# Mutating a minibinder against an ASCH domain-containing protein

The target is an ASCH domain-containing protein from Gammaproteobacteria.

Target sequence: MKTIPMIFNQQMVKALMDGRKTVTRRPLKNQPVKNGAFWDFKWGAVSSFDYLPIVAGHATANAAPFKVGDLIWVRETFCFGRLDEADAEHPADRTLFIDQGCGNEYCIQKEWAVYKGVEELDEVKWKPSIHMPRKSSRLTLRVTDFRCERVQAITDEQASNEGVYPARPSSLLMPYYISFMDLWDELYGNWCKNPWVWVIEFEVIKKNVDEVAK

Starting binder sequence: MSPAIEASLYLVMRKILKKKITLKQMEKAYEHMIENMEEEGDDAFEEFERKYQELLELYKKVNQ

Folding the sequences together gives this model.
Amino acid sequence: MKTIPMIFNQQMVKALMDGRKTVTRRPLKNQPVKNGAFWDFKWGAVSSFDYLPIVAGHATANAAPFKVGDLIWVRETFCFGRLDEADAEHPADRTLFIDQGCGNEYCIQKEWAVYKGVEELDEVKWKPSIHMPRKSSRLTLRVTDFRCERVQAITDEQASNEGVYPARPSSLLMPYYISFMDLWDELYGNWCKNPWVWVIEFEVIKKNVDEVAK
Amino acid sequence: MSPAIEASLYLVMRKILKKKITLKQMEKAYEHMIENMEEEGDDAFEEFERKYQELLELYKKVNQ
Repeated sequence: MKTIPMIFNQQMVKALMDGRKTVTRRPLKNQPVKNGAFWDFKWGAVSSFDYLPIVAGHATANAAPFKVGDLIWVRETFCFGRLDEADAEHPADRTLFIDQGCGNEYCIQKEWAVYKGVEELDEVKWKPSIHMPRKSSRLTLRVTDFRCERVQAITDEQASNEGVYPARPSSLLMPYYISFMDLWDELYGNWCKNPWVWVIEFEVIKKNVDEVAK
Repeated sequence: MSPAIEASLYLVMRKILKKKITLKQMEKAYEHMIENMEEEGDDAFEEFERKYQELLELYKKVNQ
């Protein structure tokens, strides 16, 4: 069982927290190259296949970054706050202080991760998600299924599980598919190339990965 | 014509309307969509070509 970090933007973290997102798609780092009817893999020795399930199987066998049962710890935009110990006695009314020096002997300041979008904090310099420490991650994803597909093979139902909202107008036949397509192209710019993707299905666990891994 | 190809045409259409696509980018998208249609029948190709021509006409109209 491996523990692997993964970055999610604020929109997708909200989808995870809301229970709307149970799958994510990520492009293969090294895409196989289409050559006529064949797909060429150049991950050492060259291998070529013309049947999509075998192409997917070869990619999984040689380059899969995950397997079923692995844990993903979520990295998101964050900062460090300090919590006065007196405020900690009221869980529903917590006060967070960002790098607040306290000369008062009644205050015991502990550093806590503060996540963008959880509280309205003015004057915060948010830290990039790539710098989030493992111990500060609040979300763990347990991989329940892992496969390789071409991105356009996503169904409308699968797109809804990516956590997007349905596209407008409401008369569209595949409103979640359209929303996901738009999001994908905004992020990667390559929807029409129909790239190969890792499809990662998971159970969301609202705990740090070291609590889950025990 | 598959729903995936229809969605890709729709993506291109919306980019034309927002003036966020060039003819060169449309040509590359066309090539990719044709590649994605290799297993489609002749009727699907005919429908695709007709709809793509509609997008070219739309492009001309928006960029007059």

All structures and outcomes here are computed predictions, and none has been confirmed by experiment.

## 1. N36T

Is N36T predicted to disrupt binding? Yes, so the starting sequence remains the best design so far. N36, on the binder's second helix, hydrogen-bonds to target R150 and the C192 backbone and rests against N194. The shorter, branched threonine only grazes target Q152 and N194, and the missing hydrogen bonds probably explain the loss.

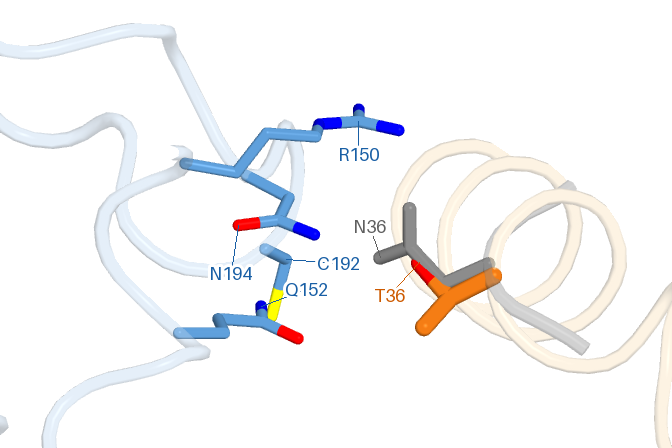
N36T near target R150, Q152, C192 and N194, with the old side chain gray, the new one orange and target residues blue. Only one of the repeated predictions is pictured each time, with dashes for its possible hydrogen bonds; the text counts only contacts that most of the models share.

## 2. A4P+S8T+H32Y

Does A4P+S8T+H32Y gain or lose predicted affinity? It loses a great deal, and no reliable bound structure emerges. Beforehand, binder A4 brushes target Q152 and Y177, S8 hydrogen-bonds to target W191, and H32 lies against target C192 and K193. Proline may distort the first helix, but no mutation can be singled out.

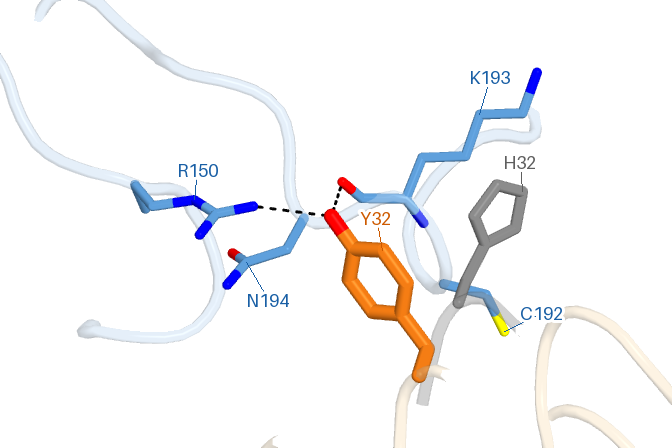
H32Y beside target R150, C192, K193 and N194.

## 3. R14K+K15H+M33Q

Should R14K+K15H+M33Q be carried forward? No; predicted binding falls sharply and the binder's placement becomes uncertain. Its first-helix R14 and K15 form salt bridges with target D182 and D185, while M33 has no lasting contact. A shorter lysine and a mostly uncharged histidine may serve these aspartates poorly.

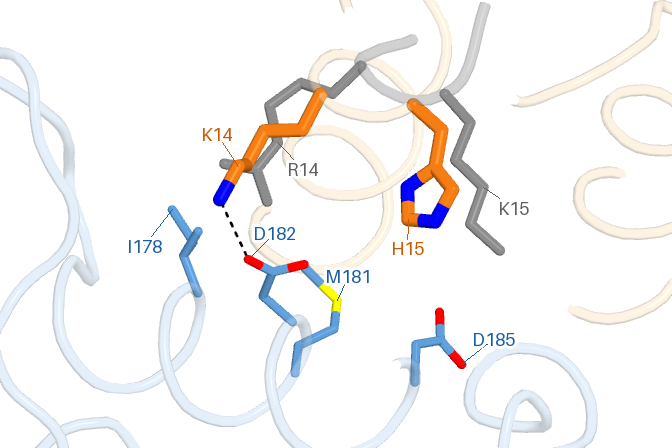
R14K+K15H with target I178, M181, D182 and D185.

## 4. A4M

Which is predicted to bind more tightly, A4M or the best design so far? The best design so far. Methionine settles against target Q152 and Y177, which alanine only brushes. The added packing does not explain the decline.

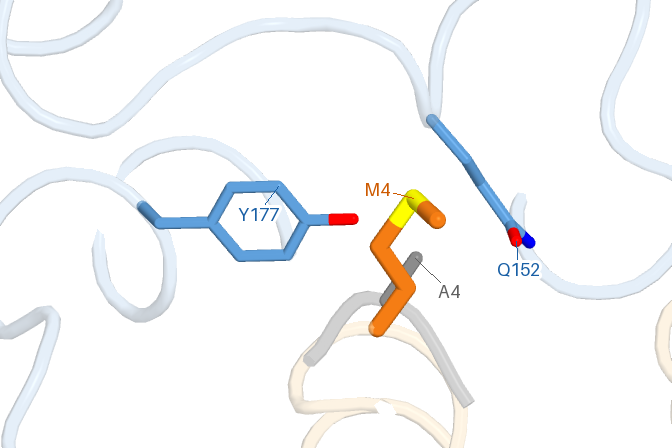
A4M next to target Q152 and Y177.

## 5. A4V+R14Y+A29F

Would A4V+R14Y+A29F disrupt modelled binding? Yes, severely, leaving no trustworthy complex. Tyrosine lacks the charge that pairs binder R14 with target D182. The other mutations enlarge alanines close to the target, including A29 against target C192, so crowding could also contribute.

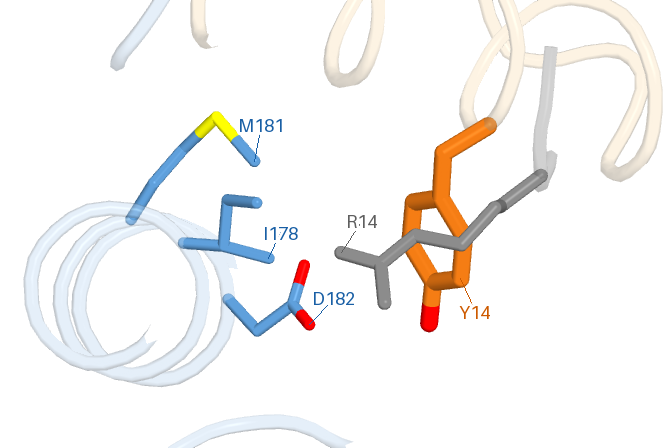
R14Y near target I178, M181 and D182.

## 6. A4Q+A29W+E38D

Does predicted affinity rise or fall with A4Q+A29W+E38D? It falls steeply, and the new contacts cannot be assigned. The same two alanines grow, while binder E38, which forms a salt bridge with target K34, is shortened. The effects of added bulk and reduced reach cannot be separated.

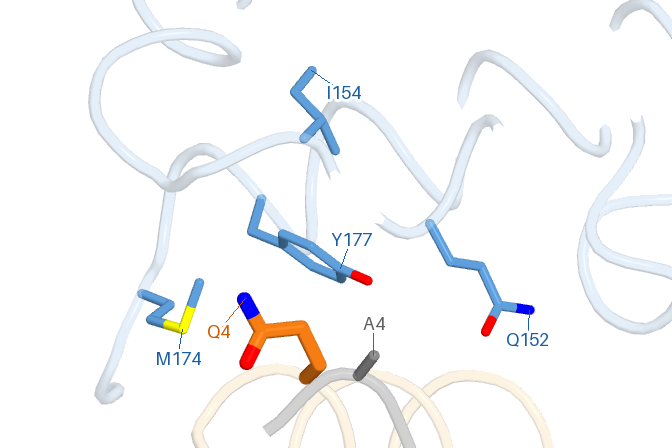
A4Q among target Q152, I154, M174 and Y177.

## 7. R14K+H32M+E38H

Is R14K+H32M+E38H worth keeping? No; it is expected to bind far more weakly, with no dependable docking position. It alters the binder's partners for target D182 and K34, along with the histidine against target C192 and K193. Disturbing both helices at once may remove too much support.

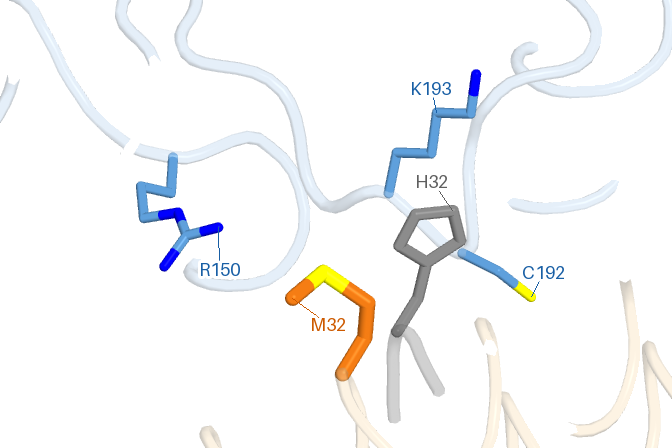
H32M beside target R150, C192 and K193.

## 8. S8Q+N36E+E38D

Between S8Q+N36E+E38D and the best design so far, which has the higher predicted affinity? The best design so far, by a wide margin; the variant cannot be placed reliably. The original residues bond with target W191, R150, C192 and K34. All replacements are polar, which suggests that polarity alone cannot preserve these interactions.

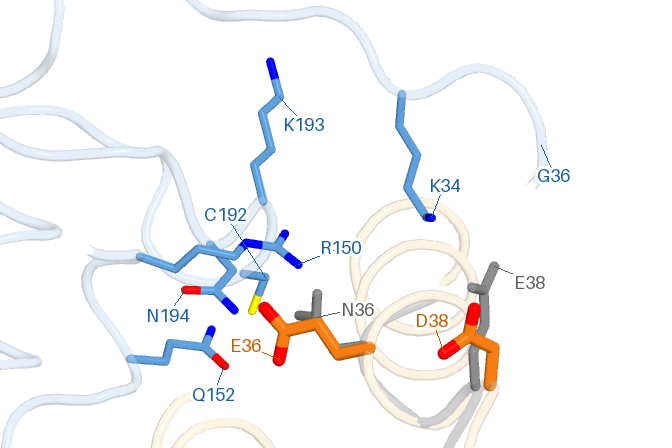
N36E+E38D overlaid on the earlier pose, near target K34, R150, C192 and N194.

## 9. A7W

Is A7W expected to impair binding? Yes, drastically, and the bound arrangement becomes unclear. A7, on the binder's first helix, nestles against target Y177 and M181. A space that suits a methyl group probably cannot hold tryptophan's rings.

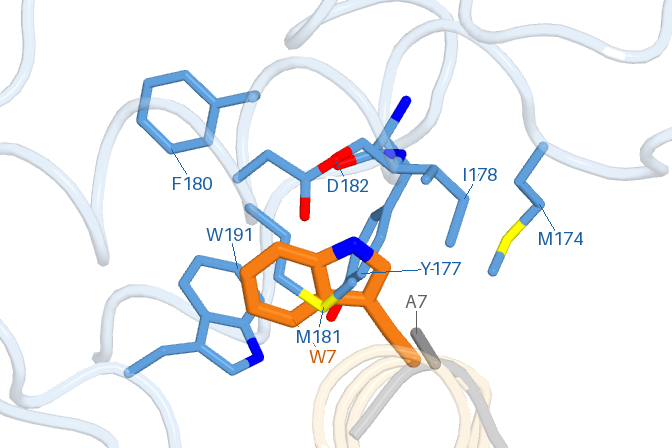
A7W overlaid on the earlier pose, among target M174, Y177, I178 and M181.

## 10. N36L

Does N36L gain or lose computed affinity? It loses heavily and yields no credible complex. Leucine is close to asparagine in size, but its side chain cannot hydrogen-bond to target R150 or C192. Together with N36T, this suggests that the amide matters here.

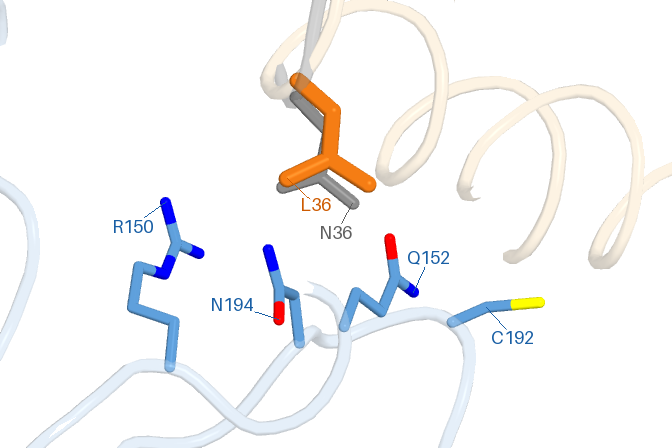
N36L overlaid on the earlier pose, near target R150, Q152, C192 and N194.

## 11. L11W

Should L11W go into the next design? No; it greatly undermines predicted binding, and the binder finds no clear position. Its L11 fits against target M181, D185 and W191. Tryptophan is also hydrophobic, so size or shape is the likely problem.

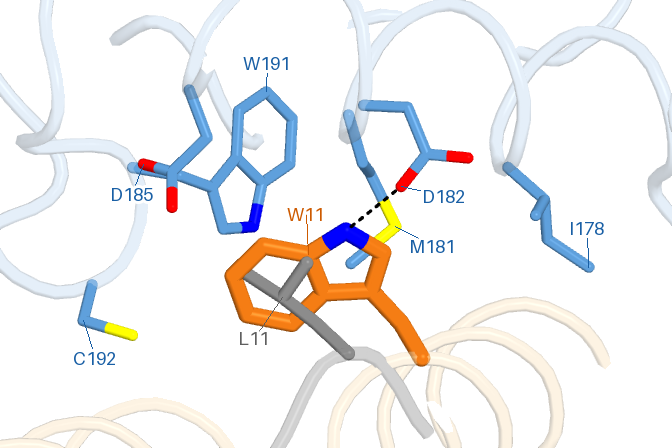
L11W with target M181, D185 and W191 among its neighbours.

## 12. A44G

Which binds more tightly in the prediction, A44G or the best design so far? A44G does, and it becomes the best design so far. Neither residue at this binder loop position holds a contact with the target. Elsewhere, binder E39 gains a salt bridge to target R150, while N36 loses its hydrogen bond to that arginine and E38 its bridge to target K34. Glycine's flexibility may let the second helix shift, though any link is indirect.

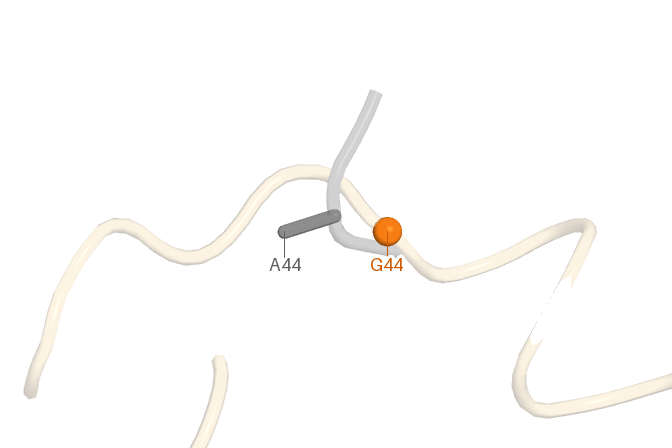
A44G, with no target residue close enough to draw.

## 13. A7M+S8L+E39W

Would adding A7M+S8L+E39W to the A44G design disrupt predicted binding? Yes, badly, with no reliable pose remaining. Tryptophan cannot keep binder E39's new salt bridge to target R150. The other mutations add bulk where A7 meets target Y177 and M181 and where S8 now only skims target W191 and its neighbours. Any of them could be responsible.

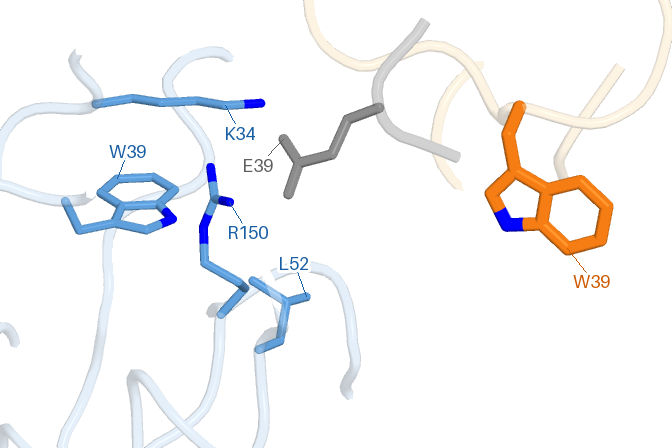
E39W overlaid on the earlier pose, near target K34, W39, L52 and R150.

## 14. R14V

Does R14V raise or lower predicted affinity? It lowers it. The salt bridge to target D182 disappears, and the short, neutral valine makes no persistent contact in its place. This single mutation points to the value of that charge pair.

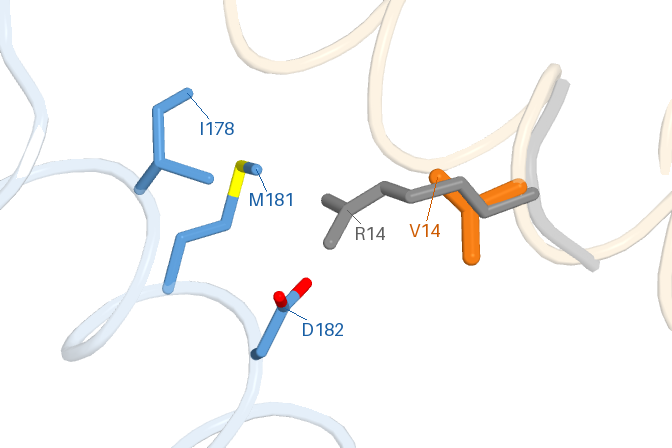
R14V near target I178, M181 and D182.

## 15. R14F

Should R14F be adopted? No; modelled binding is far weaker. Phenylalanine also gives up the bridge to target D182 without establishing another contact. Hydrophobic bulk appears to be no substitute for arginine, even with target I178 and M181 nearby.

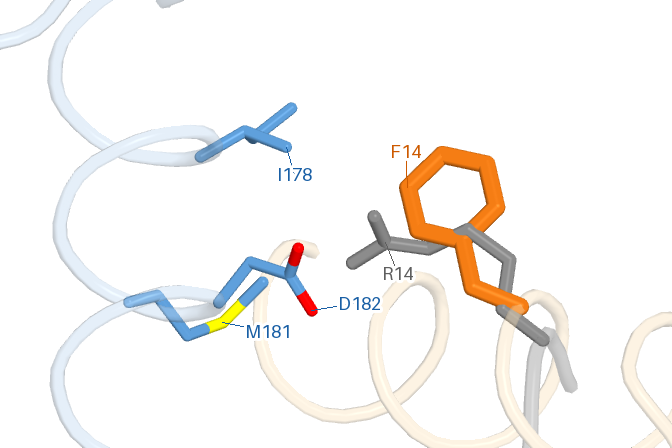
R14F near target I178, M181 and D182.

## 16. S8T

Is S8T or the best design so far expected to bind more tightly? S8T is, and it is carried forward with A44G. Serine only skims target Q152, M181, W191 and C192, whereas threonine both hydrogen-bonds to W191 and presses against it. Keeping the hydroxyl while adding a methyl seems to outweigh the loss of binder N36's bond to the target C192 backbone. Design 2 also contained S8T, so a losing combination can include a useful mutation.

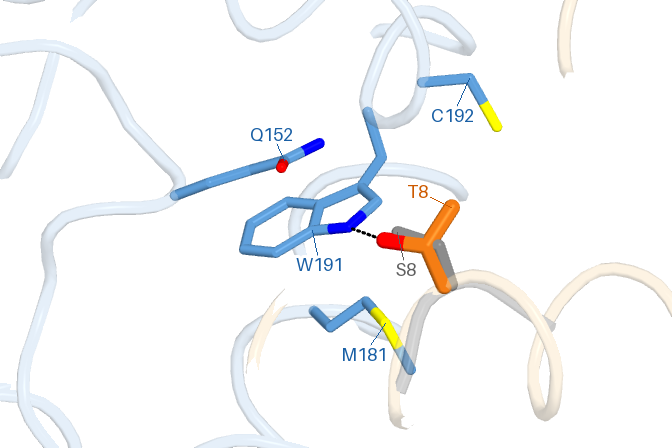
S8T among target Q152, M181, W191 and C192.

## 17. Y10V

Is Y10V predicted to weaken binding? Yes, so tyrosine stays. Y10, on the binder's first helix, leans on target I178. Valine keeps no regular contact, probably because it is too short to reach that hydrophobic surface.

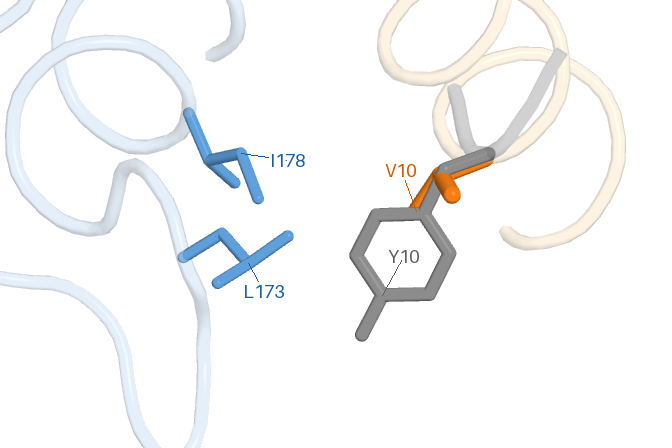
Y10V beside target L173 and I178.

## 18. M26A+Y30K+H32D

Does M26A+Y30K+H32D gain or lose predicted affinity? It gains, and all three mutations are kept. Binder D32 retains histidine's packing against target C192 and K193 and adds a salt bridge to K193. Positions 26 and 30 have no sustained target contact before or after. Binder E39 now rests on target W39 but loses a bridge to target K34, and binder K28 comes close to the similarly charged target K193. The D32 charge pair is a plausible cause of the gain, though no design isolates it.

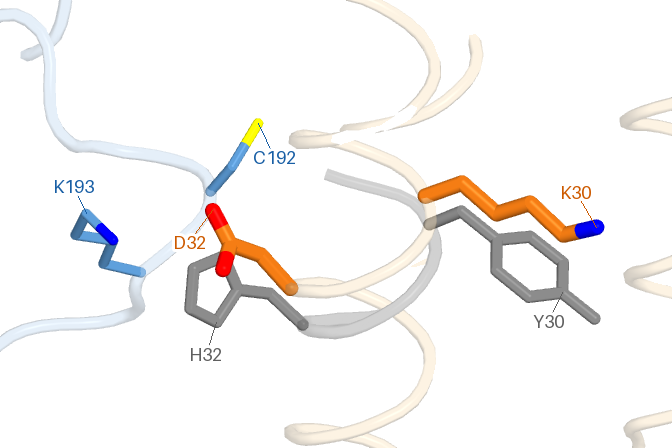
H32D+Y30K with target C192 and K193.

## What does this target want from a binder?

The best design overall carries S8T+M26A+Y30K+H32D+A44G. It is predicted to bind far better than the start, with a confidently modelled interface.

Final sequence: MSPAIEATLYLVMRKILKKKITLKQAEKAKEDMIENMEEEGDDGFEEFERKYQELLELYKKVNQ

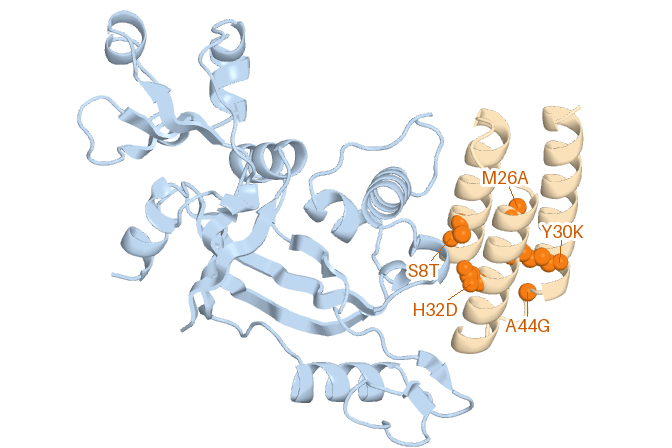
The final complex, with the target pale blue, the binder pale orange and side chains that differ from the start as orange spheres.

On the binder's first helix, the predictions favor closely fitted packing: small A7 against target Y177 and M181, hydroxyl-bearing T8 at target W191, aromatic Y10 on target L172 and I178, and medium-sized L11 against target M181, D185 and W191. P3, never varied, meets target M174. Positive R14 and K15 pair with target D182 and D185, with the clearer evidence for R14.

On the second helix, they favor polar partners: acidic D32 and E39 for target K193 and R150, and the amide of N36, which packs against target N194 and again bonds to the C192 backbone in the final complex. Glycine is preferred to alanine at loop position 44.

The predictions argue against tryptophan at binder positions 7 and 11, methionine at 4, valine at 10, hydrophobic replacements for R14, and threonine or leucine at 36.